User: A phenylalanine in a loop of LolA, the bacterial outer membrane lipoprotein carrier protein, touches two helices of this minibinder. How do changes to the binder affect the interface around it?

The target is: MEMRKFAGMKLFALLIVPFLAQAQTHTDAKALLNDVYEHTLALETQHISFTNTIGAPSNGGMKERSSKGELFALGEQVRVKTDAFEFLSDGSKAYLIYPEDEEIETTASDEETSLSPADILKNYQSGYSYKMAGKAQENGKSIQYVALRPVASEEVKEILIGIDVKKLLLENYTQYGTNGVKTVFSVDSYETNVPLNEEMFNINAKEFEGFYRL

The starting binder is: DDDRRRAFRFLMFFFIFSFLISLLEAIADPDFFLENESFKDKLKKLRDDDDDDDDDDDDDEDEEEIKKVMRRLKRETRKDLRLVVIAYMRR

Structure prediction before any mutation:
Amino acid sequence: MEMRKFAGMKLFALLIVPFLAQAQTHTDAKALLNDVYEHTLALETQHISFTNTIGAPSNGGMKERSSKGELFALGEQVRVKTDAFEFLSDGSKAYLIYPEDEEIETTASDEETSLSPADILKNYQSGYSYKMAGKAQENGKSIQYVALRPVASEEVKEILIGIDVKKLLLENYTQYGTNGVKTVFSVDSYETNVPLNEEMFNINAKEFEGFYRL
Amino acid sequence: DDDRRRAFRFLMFFFIFSFLISLLEAIADPDFFLENESFKDKLKKLRDDDDDDDDDDDDDEDEEEIKKVMRRLKRETRKDLRLVVIAYMRR
């Protein structure tokens, strides 16, 4: 009497396909970095709070300076806020904002310059070797490090990138220069797909009234 | 090639912005640059554009020279930011 209904309930158990076949394993450093990049491009919004640190040798030790900043992204719109400057793109134009001087500089992709962007980027456009550089468990996060070493640069010794592999997000970025200068970008918090006020991407907002447009 | 181009843009953005941000923040502290041998080459390049009076022993003139160099460094860093932004917009 009671056995005639059990066959129907076992049919739903067959719909559970185990996803145990592949834990995502990144054995190729380039593939991991590309996956992080593609993941971040697919986000609707991002809010990153970060700390920048520059350190350099001084009197037998290391002298460091740190500053905080925030990055906001909404689609193609981006705003980076630091004390020294802000960057704002509304998707078609980009602006450099200097709060202390109350100045705004407009840039466009077709603007002619006396210096080529390639001249600035030459040390970053040379080939790099990419290696997985160990793992760490930090504050409850699983961090995978990737090491980049230039093939031919005289200015960059090594770049070390820390990635939160569970979230597939950047955690930190460290550049070691051949001159002993170290530059660190550290993520303090990373919020994804949170609501953002679109007015923050408006260069004509009230907060910019009285700024001199260059 | 698409994967390499995407990874390059990702690295270019964070790498260059992090360095330029740090350099702009350091401009507010001239002692950071004067005590740091790693920045002497950049300071030397900026100083070569000025008339130089090497037999000057006056501390007030040294402070004025430092202010000139720091303003030039700030201006050059802003130019570099503009070029990075243009490259970002074109990619």

Expert: That residue is LolA's Phe85, met by the binder's first and fourth helices. All structures and outcomes here are computed and may differ from real binding. Each trial replaces binder residues in the incumbent, the best design so far.

User: What about tyrosine in place of Ile21, proline in place of Asp29 and glutamate in place of Arg82?

Expert: They are expected to reduce affinity greatly. Ile21 packs against LolA's Phe50 and Phe85, while Asp29 and Arg82 form salt bridges. No reliable pose emerges, though crowding and charge reversal are plausible causes.

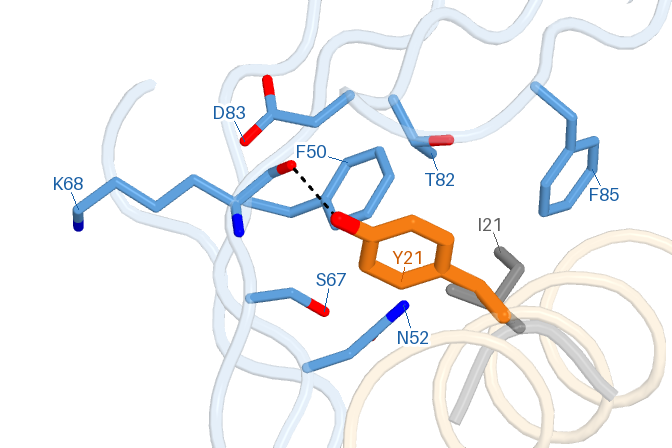
Tyrosine in place of Ile21 near LolA's Phe50 and Phe85, with the old side chain gray, the new orange and target residues blue. Throughout, dashed lines are the polar contacts of just the one model drawn; the text follows the consensus of the predictions, so the two can differ.

User: Threonine in place of Phe19 and phenylalanine in place of Val85?

Expert: This pair is expected to reduce affinity. Phe19 only grazes the target, but Val85 nestles against LolA's Phe87 and Leu96, where a ring may not fit. The new pose is uncertain.

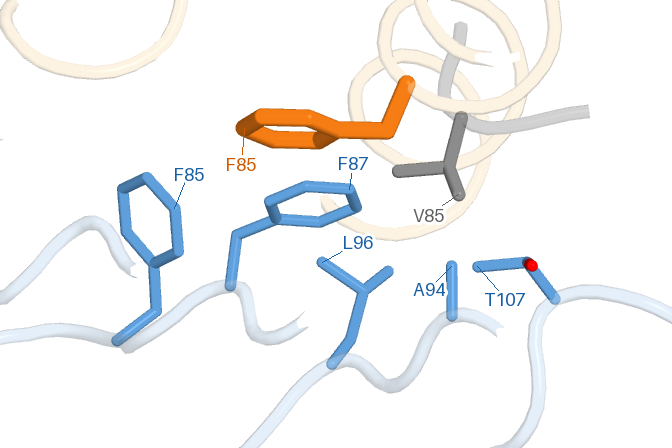
Phenylalanine in place of Val85, beside LolA's Phe87 and Leu96.

User: Glutamine in place of Arg6, arginine in place of Phe13 and methionine in place of Leu83?

Expert: Reduced affinity is expected, with no dependable pose. The original residues pack on LolA's Tyr37, Leu71 and Pro117, respectively. Putting a charge into Phe13's nonpolar surroundings may be costly.

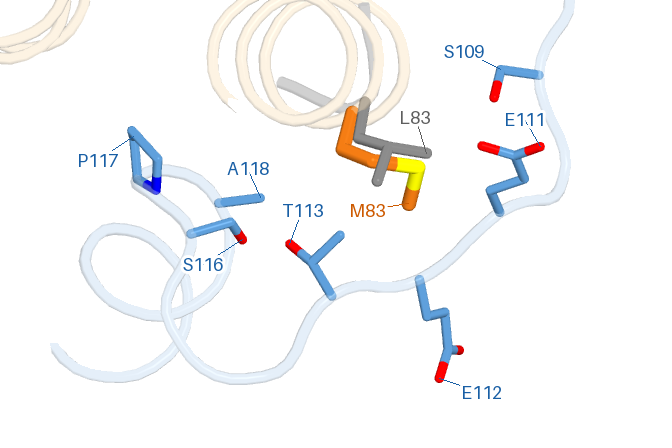
Methionine in place of Leu83, near LolA's Ser116 and Pro117.

User: Asparagine in place of Phe15, methionine in place of Ile21 and arginine in place of Leu81?

Expert: Expect a large reduction in affinity. Phe15 lies against LolA's Ile159 and Tyr173, and the other two against its Phe85. Polar groups probably suit these oily surfaces poorly, but no firm pose shows it.

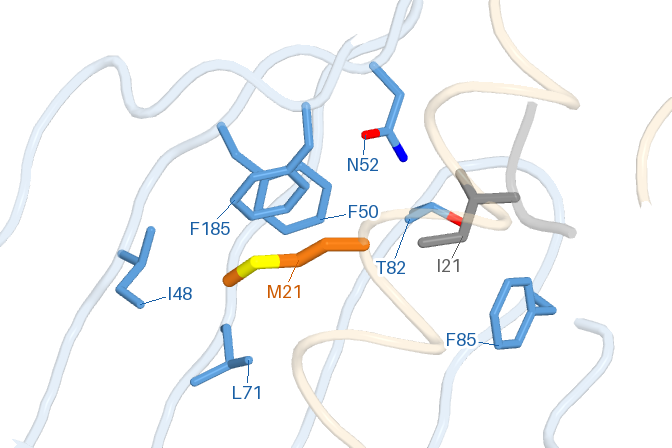
Methionine in place of Ile21, overlaid on the earlier pose near LolA's Phe50 and Phe85.

User: Methionine in place of Phe8 and threonine in place of Asn36?

Expert: Affinity is expected to stay about the same, so the incumbent stands. Position 8 loses its contact with LolA's Tyr124. Thr36 still touches the target's Ala56 but lacks the hydrogen bond to its Pro57 backbone.

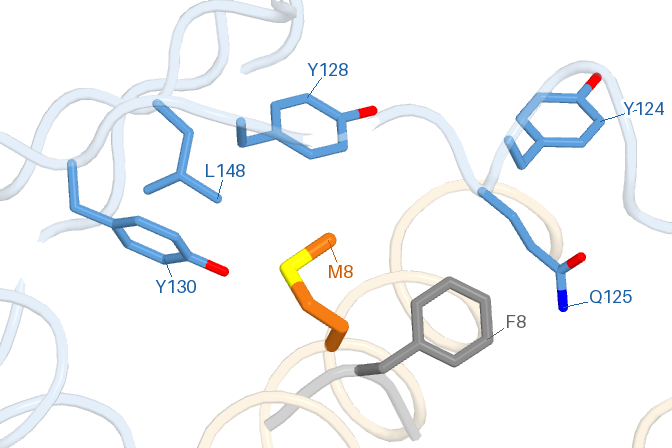
Methionine in place of Phe8, near LolA's Tyr124 and Tyr128.

User: Alanine in place of Phe8, glutamate in place of Leu24 and isoleucine in place of Lys74?

Expert: These are expected to reduce affinity, and the pose is unresolved. They shrink a contact with LolA's Tyr124, put a charge where leucine meets its Phe85, and remove a salt bridge to its Asp101. Any could contribute.

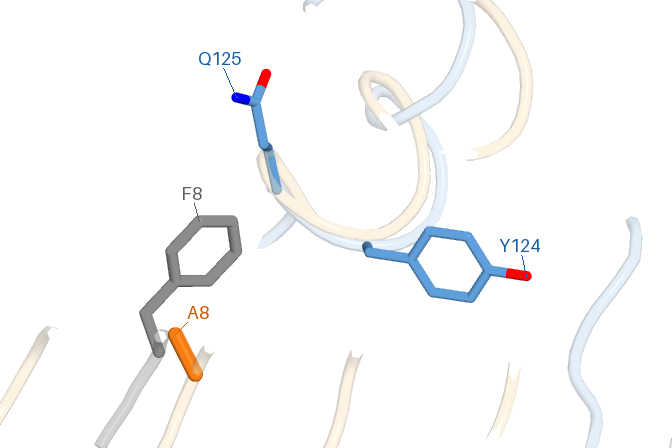
Alanine in place of Phe8, overlaid on the earlier pose near LolA's Tyr124.

User: Arginine in place of Ala26, lysine in place of Glu35 and phenylalanine in place of Arg78?

Expert: The trio is expected to reduce affinity sharply, leaving no trustworthy pose. Ala26 brushes LolA's Arg65 and Glu35 pairs with its Lys63, so new positive charges may be repelled. Phenylalanine also cannot make Arg78's salt bridges to the target's Asp101 and Glu103.

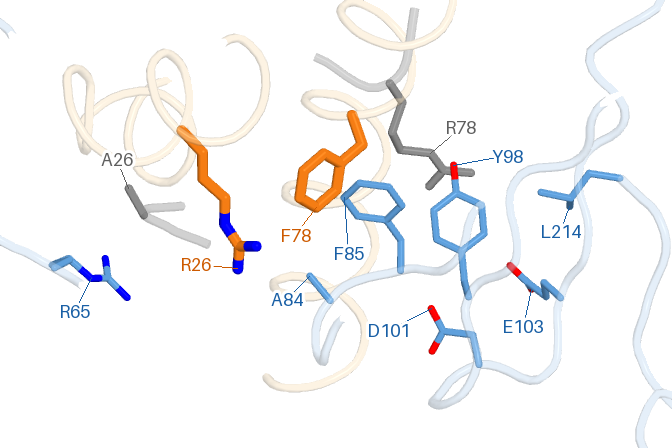
Phenylalanine in place of Arg78 and arginine in place of Ala26, with LolA's Arg65, Asp101 and Glu103.

User: Leucine in place of Phe8 and lysine in place of Arg78?

Expert: Both together are expected to reduce affinity. Leucine offers LolA's Tyr124 less surface, and lysine may bridge two carboxylates less well than arginine. Without a settled pose, that remains inference.

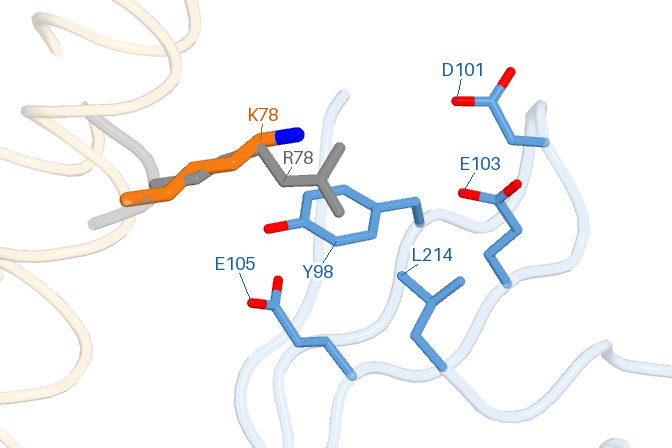
Lysine in place of Arg78, near LolA's Tyr98, Asp101 and Glu103.

User: Serine in place of Glu35 and histidine in place of Arg82?

Expert: Little change in affinity is expected, and neither is kept. Ser35 loses the salt bridge to LolA's Lys63 while gaining a backbone hydrogen bond to its Ser58. His82 trades salt bridges for hydrogen bonds to the target's Glu105 and Glu111, which may compensate.

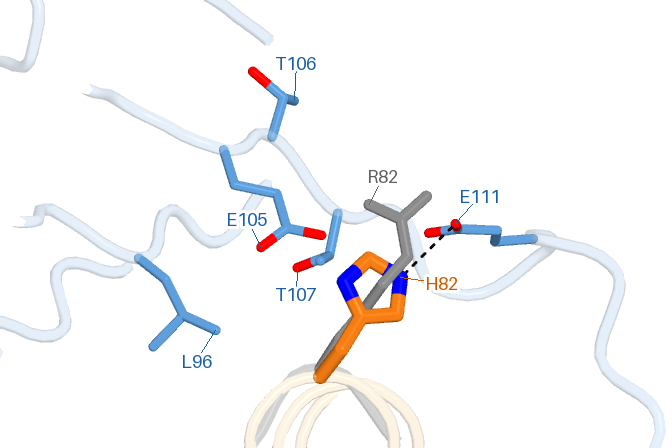
Histidine in place of Arg82, near LolA's Glu105 and Glu111.

User: Aspartate in place of Phe19, threonine in place of Asn36 and alanine in place of Leu83?

Expert: This set is expected to enhance affinity and becomes the incumbent. Asp19 lightly touches LolA's Gln175 and Thr183, polar neighbours that may suit it better than a ring. Thr36 adds packing on the target's Lys63, while Ala83 retains only its Leu115 contact. No single replacement can take the credit.

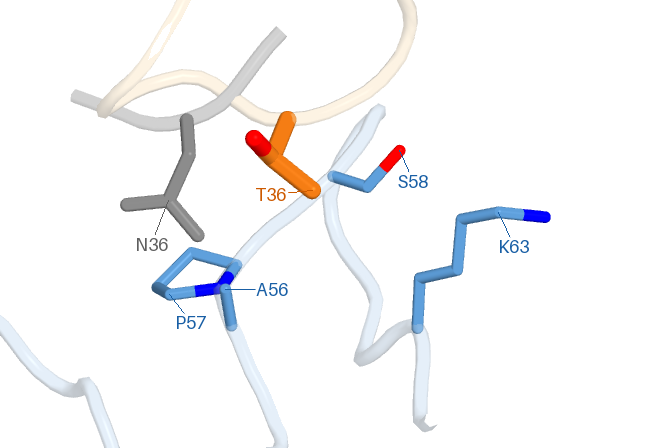
Threonine in place of Asn36, near LolA's Ala56, Pro57 and Lys63.

User: Leucine in place of Phe15 and lysine in place of Arg82?

Expert: Enhanced affinity is expected, and both carry forward. Leu15 keeps LolA's Tyr173 but loses its Ile161. Lys82 pairs with the target's Glu105 as well as Glu111, and packs on its Leu96. The binder also shifts, bringing Leu24 onto LolA's Tyr98 and giving Glu25 a hydrogen bond to its Thr82, so the benefit may be distributed.

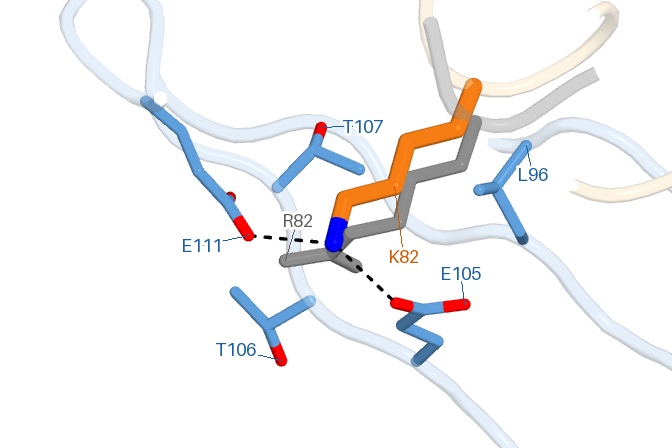
Lysine in place of Arg82, near LolA's Leu96, Glu105 and Glu111.

User: Lysine in place of Arg5 and asparagine in place of Tyr88?

Expert: They are expected to reduce affinity. Neither position touches LolA consistently, before or after, so direct contacts offer no explanation. Elsewhere, the newly gained contacts of binder Leu24 and Glu25 disappear.

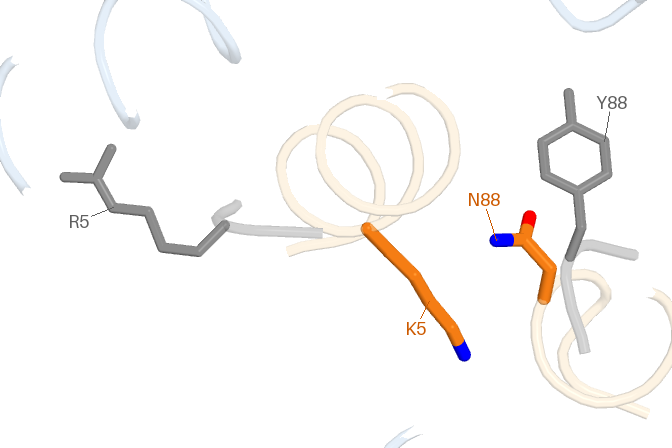
Lysine in place of Arg5 and asparagine in place of Tyr88, with the old binder overlaid on the new pose and no target residue close enough to draw.

User: Alanine in place of Glu25?

Expert: This replacement is expected to reduce affinity. Glutamate hydrogen-bonds to LolA's Thr82 and the backbone of its Asp83 and Ala84, whereas alanine merely skims its Ser67. Those bonds apparently outweigh repulsion from the target's Asp83.

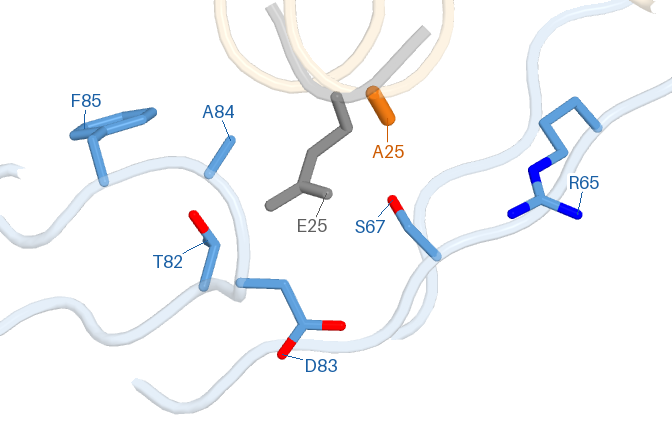
Alanine in place of Glu25, near LolA's Thr82, Asp83 and Ala84.

User: Lysine in place of Arg78, by itself?

Expert: Alone, it is expected to reduce affinity. Lysine holds LolA's Tyr98 and Asp101 but loses its Glu103, and the pose moves. Arginine's broad guanidinium group seems better at spanning both acids.

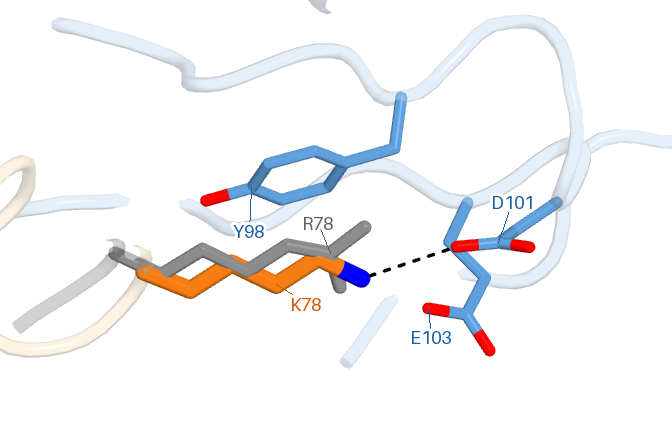
Lysine in place of Arg78, beside LolA's Asp101 and Glu103.

User: Asparagine in place of Ala28?

Expert: Expect reduced affinity. Alanine has no lasting target contact, and asparagine only grazes LolA's Ala84 and Glu100. The cost may be indirect, since binder Leu24, Glu25 and Lys74 each lose a contact.

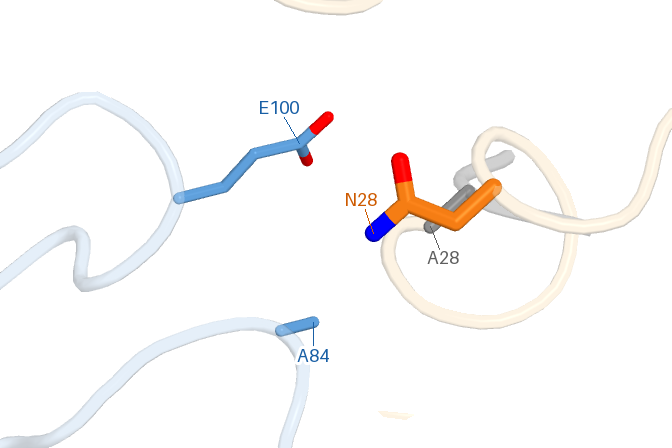
Asparagine in place of Ala28, near LolA's Ala84 and Glu100.

User: Arginine in place of Phe13 and alanine in place of Val84?

Expert: These are expected to reduce affinity severely, with no credible pose. The originals cover LolA's Leu121 and Ile120, which probably favor nonpolar bulk. Both trials with Arg13 fare poorly, though neither isolates it.

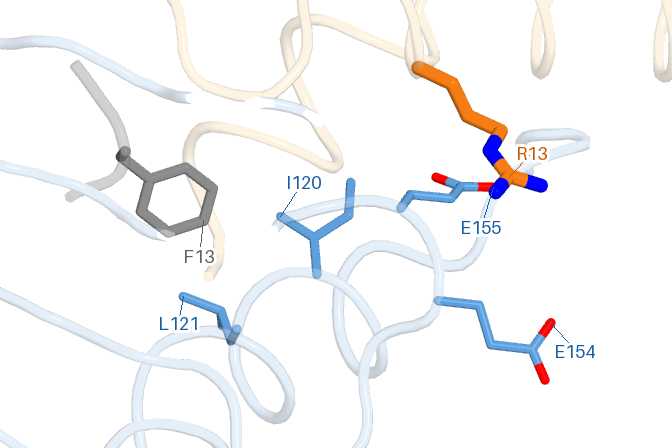
Arginine in place of Phe13, overlaid on the earlier pose near LolA's Ile120 and Leu121.

User: Phenylalanine in place of Ser18?

Expert: It is expected to enhance affinity and joins the incumbent. Serine offers a hydrogen bond to LolA's Asn52. Phenylalanine bonds to that residue through its backbone and packs against the target's Phe50, Leu71, Val80 and Phe185, apparently filling a vacant hydrophobic pocket.

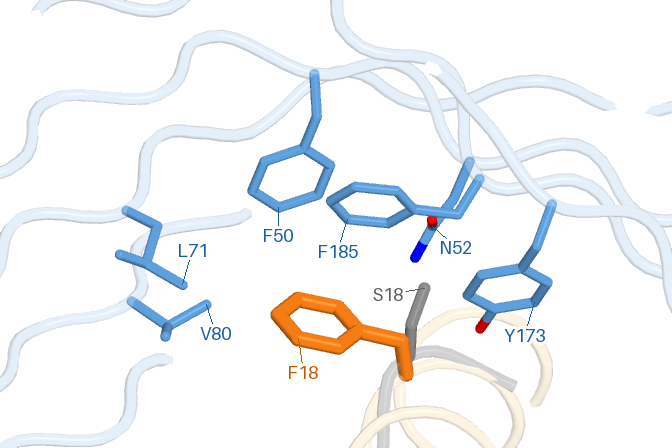
Phenylalanine in place of Ser18, among LolA's Phe50, Leu71, Val80 and Phe185.

User: Leucine in place of Met12 and phenylalanine in place of Leu15?

Expert: The pair is expected to reduce affinity. Leu12 loosens methionine's packing on LolA's Tyr124. Phe15 adds the target's Leu148 and Ile161, but binder Leu11 and Asp19 lose contacts. Either replacement could be responsible.

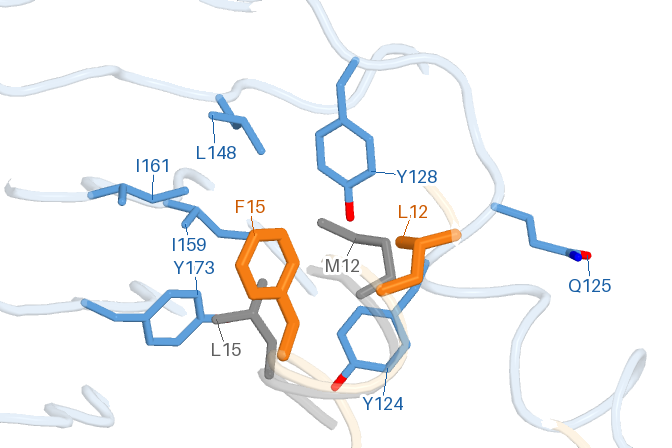
Phenylalanine in place of Leu15 and leucine in place of Met12, near LolA's Tyr124, Ile161 and Tyr173.

User: Which design is best overall?

Expert: The one carrying Leu15, Phe18, Asp19, Thr36, Lys82 and Ala83. It is expected to enhance affinity greatly over the start, and its interface is confidently predicted.

Its sequence is: DDDRRRAFRFLMFFLIFFDLISLLEAIADPDFFLETESFKDKLKKLRDDDDDDDDDDDDDEDEEEIKKVMRRLKRETRKDLKAVVIAYMRR

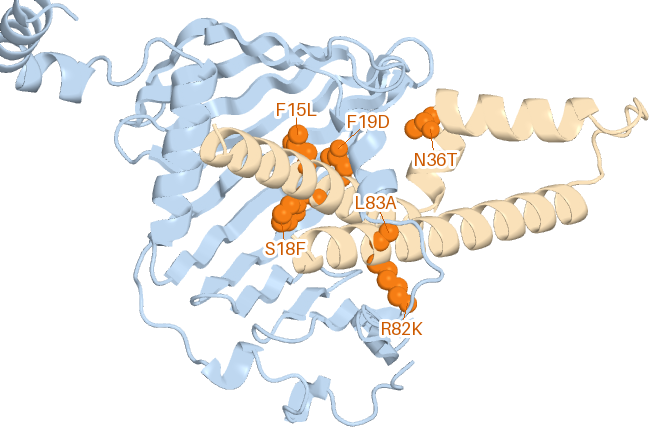
The final complex, with LolA pale blue, the binder pale orange and changed side chains as orange spheres.

User: What does LolA want from a binder?

Expert: The predictions favor a largely nonpolar first helix, with phenylalanine at binder position 18 in the pocket by LolA's Phe50 and Phe185, supported by Met12, Phe13, Phe14 and Leu15. Binder Ile21, Leu24 and Leu81 cover the target's Phe85, and Val85 meets its Phe87.

Around that core, they favor matched polar groups: binder Glu25 for LolA's Thr82 loop, Arg78 for its Asp101 and Glu103, and Lys82 for its Glu105. Binder Asp19 ends up hydrogen-bonded to the target's Tyr173, Gln175 and Thr183.

They disfavor alanine at position 25, asparagine at 28 and lysine at 78. On the less certain evidence of combined replacements, they also argue against charges on the nonpolar faces and against reversing salt-bridge charges.